A tyrosine just short of the C-terminal glycine pair was the most distinctive residue of this site on a MoaD/ThiS family protein from a Theionarchaea archaeon. Its ring offered a broad surface for packing, and the surrounding loop offered backbone groups for hydrogen bonds.

Target sequence: MSDTITLDFPFSVIGVNKSAKSQISLDGTISTVEDLFRHLSTIHEKMVRYFFDEKGEWNSIFNIFINKKSILDLNGEKTVLHPGDVVTVLFPYSGG

Starting minibinder, 90 residues: DEEELEKIDFGGLPEDDAPARRRLRRVIRRLDRRFKHDPDAALRRIARIVERRVRRVLAGLDVSKETREQIIFEAFFNVVQRLRRARRAQ

The two are predicted to dock like this:
């Protein structure tokens, strides 16, 4: 069995026609929230501008939650991910 | 006016979405009239709408008061900036 997390990301907001919920394998290269979104950005290049600045440094415009808890209340982008975590990405002014 | 502002997706207005652009243009015209008449009241109205929406989005999530206030402020700032950019493009 692979170690996975659940990603709930609004792909339609970035113009990608993909289901919001998916499973992501935590292989040896994904440890933190930042690692996760850097990995996802290699698959979906449109994500880069929403999570990283021109220098490649973390700069997210989305609010990110792990198991309903904001990463701003944890360790930010350095928050460690564990198998079974549910990572929810919300756009704070697109809630209608 | 508040209902129309709530319908606008400020998080990702696609350039080719003509109905969304028309809705935004209508909101800008109404806000321009209100900003000319009473700019502080217009900003307070935007702030109330943003706060209500963010609190609704955050319902059921585990968010500290400090973080919630930060999220509301950033959302308000982003809405105002997007409205300013849309006005300049008119």
């Amino acid at each position: 069995m692979s170690d996975t997390i659940t990603l709930d990301f609004p792909f339609s907001v970035i113009g990608v026609n993909k289901s919001a919920k998916s499973q992501i394998s935590l292989d040896g290269t994904i440890s933190t929230v930042e690692d996760l979104f850097r990995h996802l950005s290699t698959i979906h290049e449109k994500m880069v501008r929403y999570f990283f600045d021109e220098k490649g440094e973390w700069n997210s415009i989305f609010n990110i939650f792990i198991n309903k808890k904001s990463i701003l209340d944890l360790n930010g982008e350095k928050t460690v991910l564990h198998p079974g975590d549910v990572v929810t990405v919300l756009f704070p002014y697109s809630g209608g | 006016d508040e209902e129309e502002l709530e319908k606008i997706d400020f998080g990702g207005l696609p350039e080719d979405d003509a109905p969304a652009r028309r809705r935004l243009r209508r909101v800008i015209r109404r806000l321009d009239r209100r900003f000319k008449h009473d700019p502080d009241a217009a900003l307070r109205r935007i702030a109330r709408i943003v706060e209500r929406r963010v609190r609704r989005v955050l319902a059921g999530l585990d968010v500290s008061k400090e973080t919630r206030e930060q999220i509301i402020f950033e959302a308000f700032f982003n809405v105002v900036q997007r409205l300013r950019r849309a006005r300049r493009a008119q």

All structures were predicted and all outcomes came from a computed interface score, with nothing confirmed by experiment.

At the start, binder F10, R53, A75 and V79 gathered around that tyrosine, target Y93. Binder helix 3 lay against target F65, L90 and P92, the following loop ran past target K68, K69 and D73, and helix 4 met target N63 and L72. Each candidate carried replacements in the binder and was compared with the reference, the best design up to that point.

G60E+N78R was inferior by the score. Binder G60, in the loop, had only grazed target K68, as N78 in helix 4 had grazed target Y93. The candidate could not be placed reliably, so contacts offered no explanation.

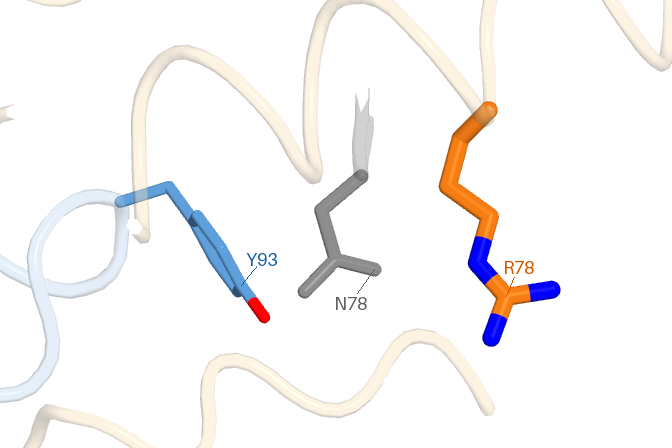
N78R is shown on the earlier pose near target Y93, with the old side chain gray, the new one orange and target residues blue. In every panel, a dashed line is a polar contact in that particular model; some don't hold up in repeat predictions, and the text doesn't count them.

L61I+D62Y proved far inferior. Binder L61 had rested against target F65 and K68, while D62 made a backbone hydrogen bond with target K68 and a salt bridge with K69. No dependable pose emerged. Losing the charge or branching the side chain near the backbone could each have upset the loop.

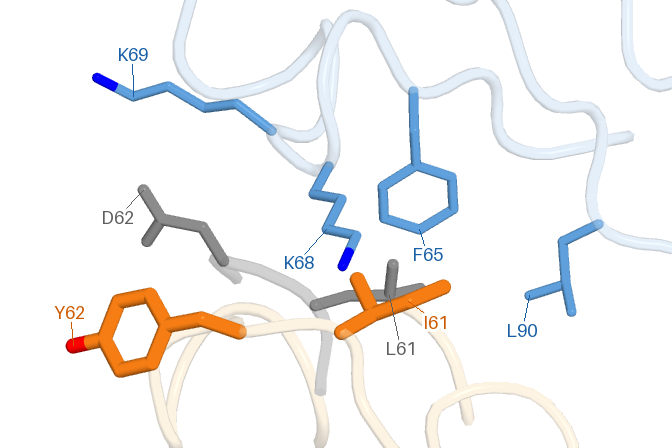
L61I+D62Y is shown with target F65, K68, K69 and L90.

F10Y+D62E scored about level with the reference and was not kept. In helix 1, binder Y10 still leaned on target Y93. Binder E62 made backbone hydrogen bonds with target K68 and S70 and touched K69 without the salt bridge, suggesting that this bridge was dispensable here.

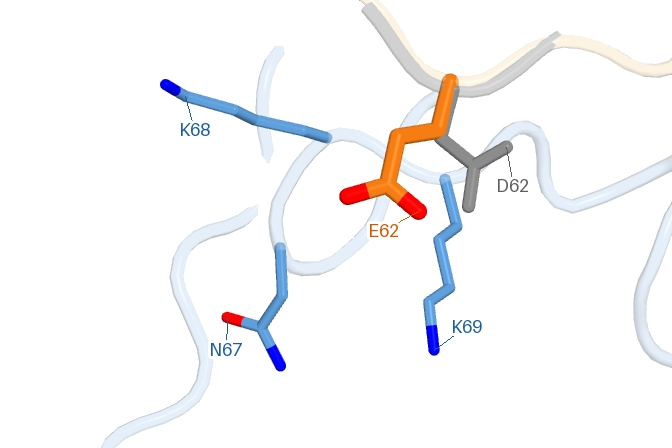
D62E is shown with target N67, K68 and K69.

D9E+D62G+N78S was far inferior by the score and gave no trustworthy pose. Binder D9 and N78 had only brushed target S94 and Y93, whereas D62 had been closely engaged. Glycine may have made the loop too flexible, although its effect was not isolated.

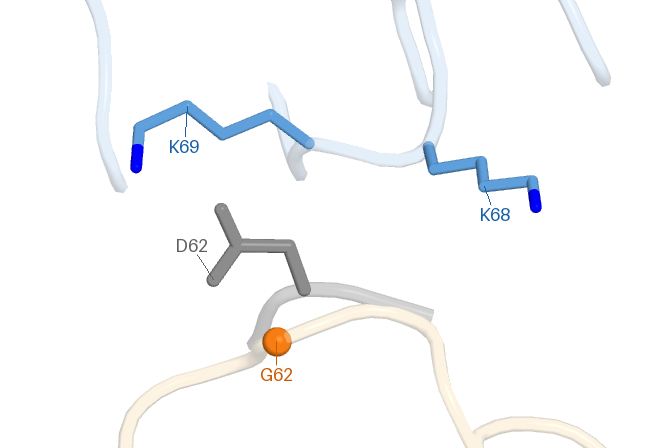
D62G is laid onto the earlier pose beside target K68 and K69.

E3A+A20G+L61Y was superior and became the reference. Binder positions 3 and 20, in helices 1 and 2, made no lasting target contact before or after. Binder Y61 kept leucine's contacts with target F65 and K68 and also reached T88 and L90. The larger ring probably covered this strand surface more fully, but the gain belonged to the three replacements together.

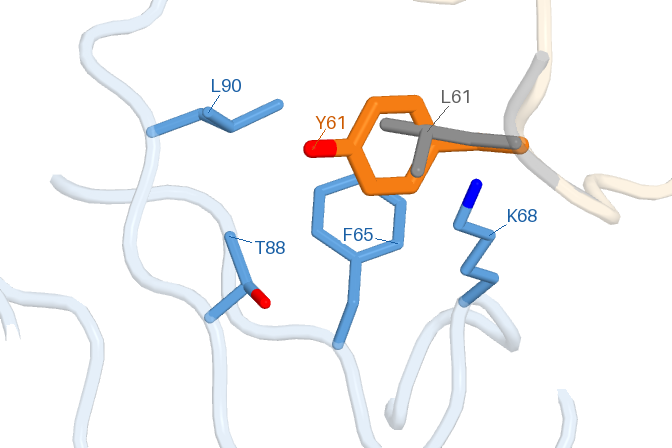
L61Y is shown with target F65, K68, T88 and L90.

T67R came out inferior by the score. In helix 4, threonine had touched target L72 and hydrogen-bonded to D73. Arginine formed a salt bridge with that aspartate, but the pose shifted, and the backbone of binder D62 and S64 lost hydrogen bonds to target S70 and D73. The long side chain apparently displaced the loop, a cost that new packing elsewhere did not repay.

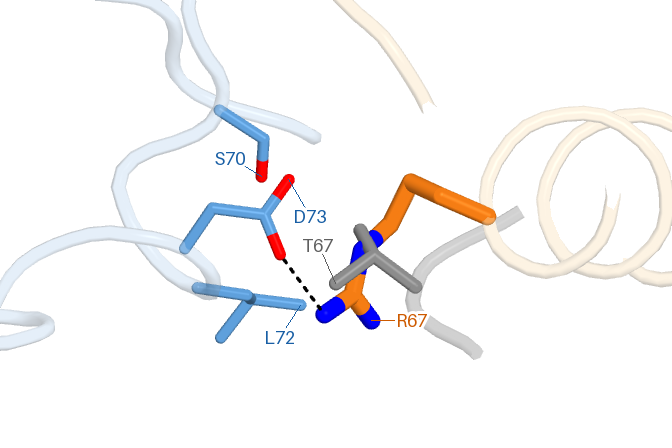
T67R is shown with target S70, L72 and D73.

F10W left the score essentially unchanged and was not adopted. Tryptophan lay against target Y93 as phenylalanine had, and binder R53 gained a hydrogen bond to the backbone of target G95. Position 10 seemed to tolerate different aromatic rings without rewarding extra size.

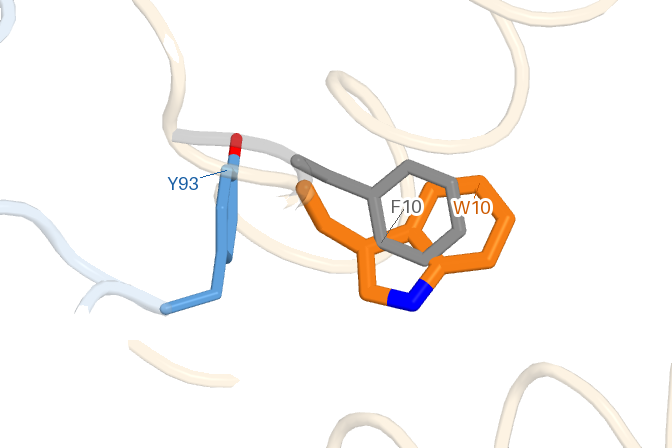
F10W is shown with target Y93.

E2D also tied with the reference, which stayed in place. Neither acidic side chain made a stable target contact from this position at the start of helix 1.

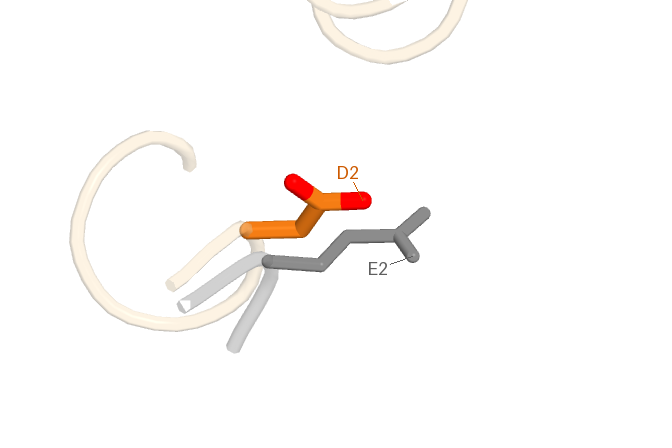
E2D is shown with no target residue close enough to draw.

R53H+Y61R+A75V was far inferior. Binder R53 had hydrogen-bonded to the backbone of target Y93, A75 had packed against that same residue, and Y61 had covered the patch around target F65. The binder adopted a different pose in which none of the new side chains held a contact. With both regions altered, no single cause could be assigned.

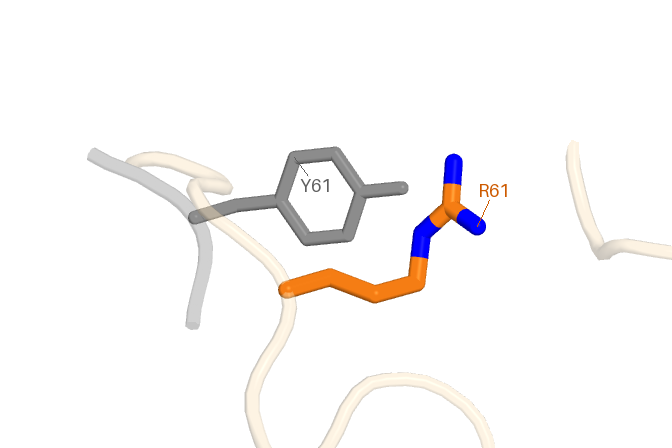
Y61R is shown with the old binder laid onto the new pose and no target residue close enough to draw.

By the score, Y61V+D62E+I71L was far inferior, and its placement was uncertain. Valine was probably too short to span target F65, K68, T88 and L90 as tyrosine had. Binder E62 had been tolerated earlier, which directed suspicion toward position 61 or toward position 71, where isoleucine had rested on target N63.

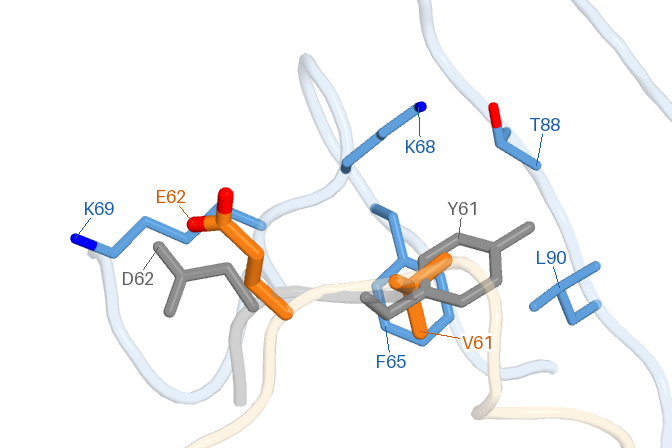
Y61V and D62E are shown with target F65, K68, K69, T88 and L90.

D9E+Y61R+D62I was likewise far inferior, with no reliable pose. Binder D9 had touched target S94, but the larger chemical changes fell in the loop. Removing a ring and an acid while adding a positive charge beside target K68 and K69 plausibly harmed both packing and electrostatics.

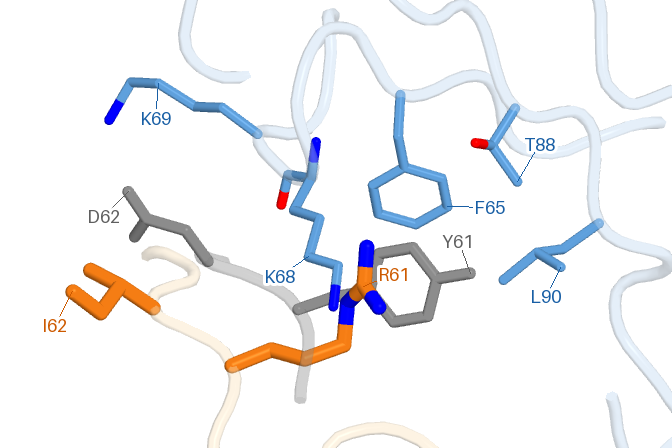
Y61R and D62I are laid onto the earlier pose with target F65, K68, K69, T88 and L90.

L58H+Y61K gave a far inferior score and could not be positioned with confidence. Binder L58, in helix 3, and Y61 had both pressed against target F65. Histidine and lysine were presumably too polar to cover that phenyl ring as well.

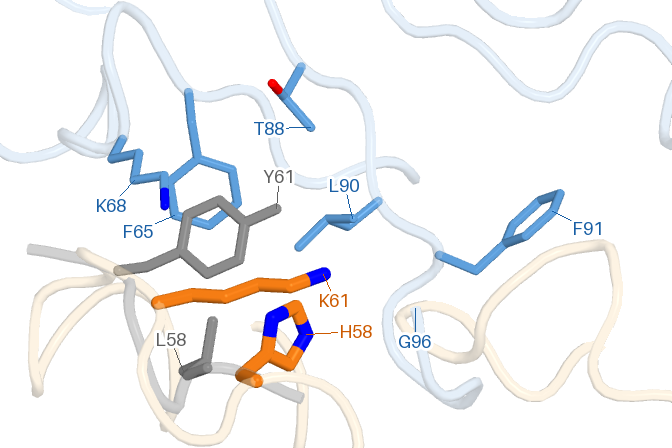
L58H+Y61K is laid onto the earlier pose with target F65, K68, T88, L90, F91 and G96.

V79I was superior by the score and was carried forward. This helix 4 position still packed against target Y93, now with one more carbon. Binder F10 lost its contact with that tyrosine, but binder L13 gained target V13 and Y50, and binder R53 bonded to the backbone of target G95. The benefit may therefore have come partly from adjustments around the replacement.

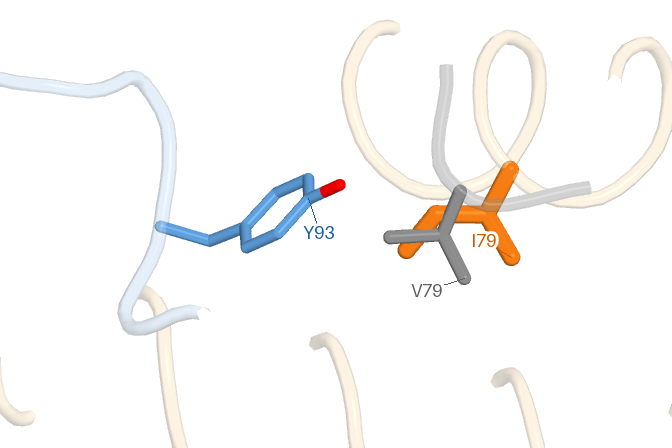
V79I is shown with target Y93.

G11I+L58M+I71K turned out far inferior. In the loop after helix 1, binder I11 exchanged glycine's backbone hydrogen bond to target Y93 for packing against F91, Y93 and S94. Binder M58 left target F65 and only skimmed N63, to which binder K71 added a hydrogen bond. Contacts with target V13, D73 and G95 were lost elsewhere. The new interactions evidently did not make up for the old ones.

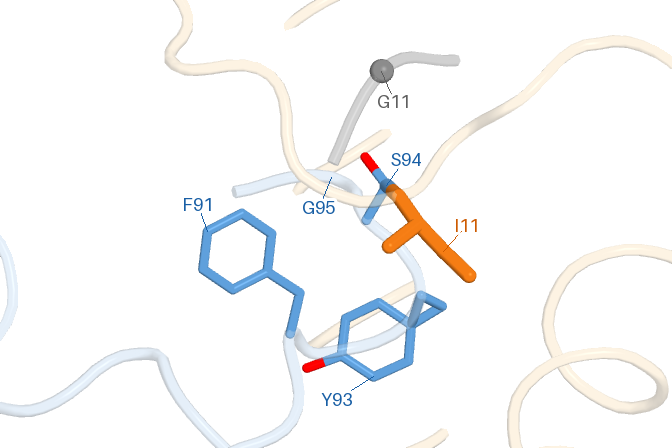
G11I is shown with target F91, Y93, S94 and G95, the old binder laid onto the new pose.

F77L was inferior, although neither residue at this helix 4 position steadily touched the target. Binder F10 regained target Y93, while binder R53 lost its bond to target G95. Direct contacts did not explain the result; altered packing within the binder was one possibility.

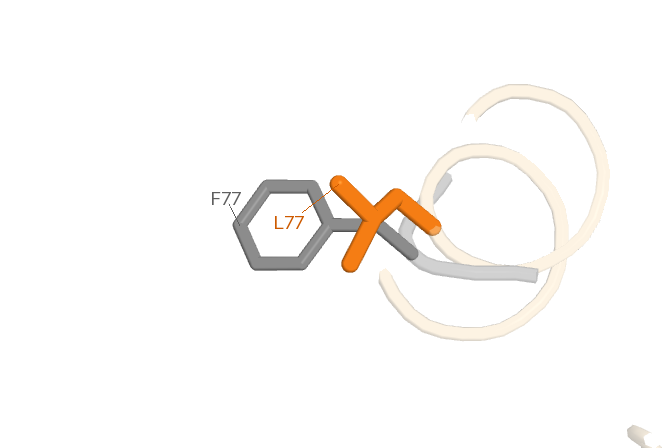
F77L is shown with no target residue near enough to draw.

With R53Q, the score was inferior. Arginine had reached from helix 3 to the backbone of target G95, whereas glutamine merely grazed target Y93. The pose shifted, and binder F10 met target P92. Glutamine probably lacked the reach to donate a hydrogen bond to the target's tail.

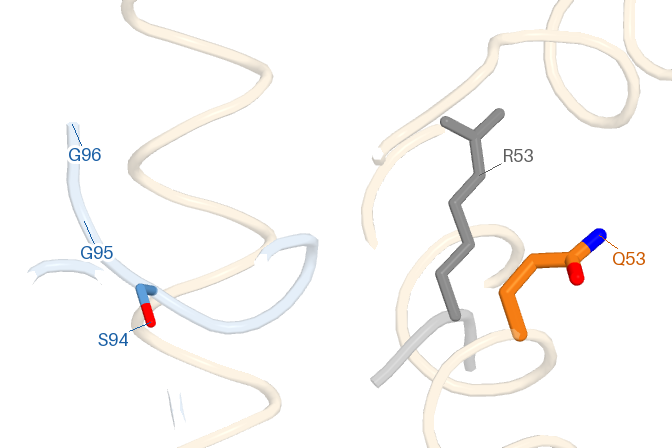
R53Q is shown with target S94, G95 and G96.

D9I+T67S was superior by the score and became the reference. Binder S67 retained the contact with target L72 and the hydrogen bond to D73, though it no longer packed against the latter. Binder position 9 went from brushing target G95 to brushing Y93. Its neighbor F10 gained packing on target P92 and Y93 and a backbone hydrogen bond with S94, while binder R53 released target G95. Better seating of the end of helix 1 was a plausible cause, but neither replacement was tested alone.

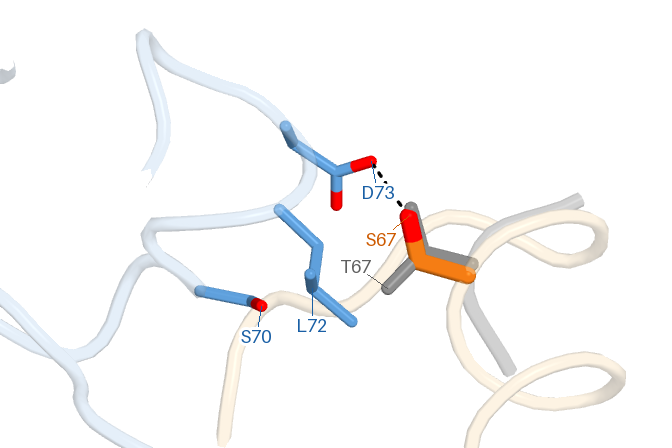
T67S is shown with target S70, L72 and D73.

I9V was far inferior, despite removing only one carbon. Isoleucine's faint contact with target Y93 disappeared, along with the backbone hydrogen bonds from binder F10 and G12 to target S94 and the packing of binder R53 on target P92. Isoleucine thus seemed to matter mainly by positioning its neighbors.

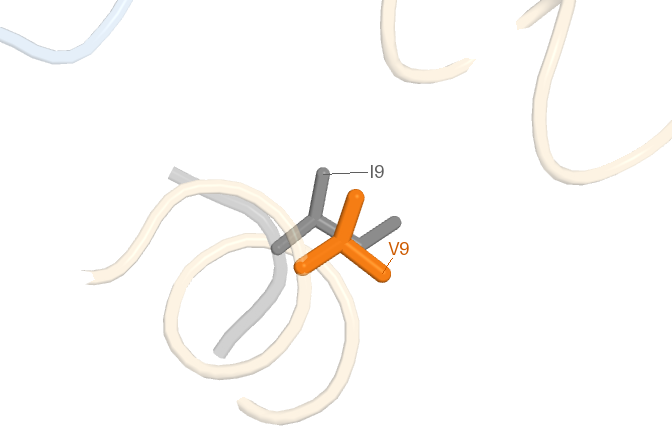
I9V is shown with no target residue within drawing distance.

The best design overall was the one produced by D9I+T67S. It carried E3A+D9I+A20G+L61Y+T67S+V79I, was far superior to the start by the score, and had a confidently predicted interface.

Final sequence: DEAELEKIIFGGLPEDDAPGRRRLRRVIRRLDRRFKHDPDAALRRIARIVERRVRRVLAGYDVSKESREQIIFEAFFNIVQRLRRARRAQ

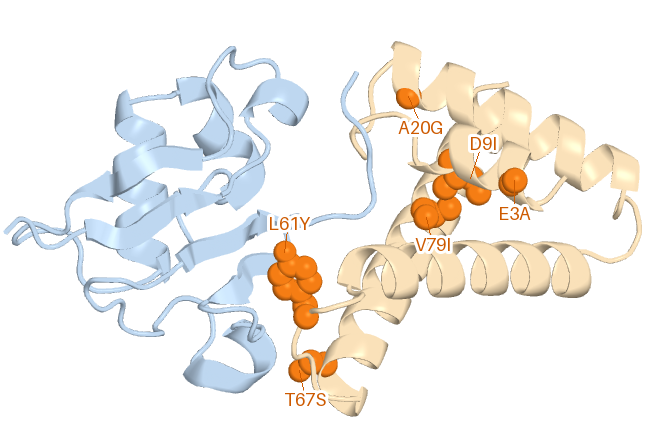
The whole final complex is shown with the target pale blue, the binder pale orange and the side chains that differ from the start as orange spheres.

The predictions favored a binder that held both the target's strand surface and its C-terminal tail. On the strands, they favored tyrosine at binder 61, supported by hydrophobic V57, L58 and V63 over target F65 and L90, with binder I71 against target N63 and L72. An acidic residue suited binder 62, whose backbone paired with target K68 and S70, and small hydroxyl side chains at binder 64 and 67 suited target D73.

At the tail, the favored binder had isoleucine at 9 and 79, an aromatic ring at 10 and arginine at 53, with the backbone of F10 and G12 bonded to target S94. Binder L13 and P14 extended the nonpolar cover to target V13, I61 and F91, and binder E15 met target R49 and Y50. The predictions disfavored valine at binder 9, glutamine at 53, arginine at 67 and leucine at 77. They also disfavored combinations that put a positively charged or beta-branched residue at 61, removed the acid at 62, or gave up the leucine at 58.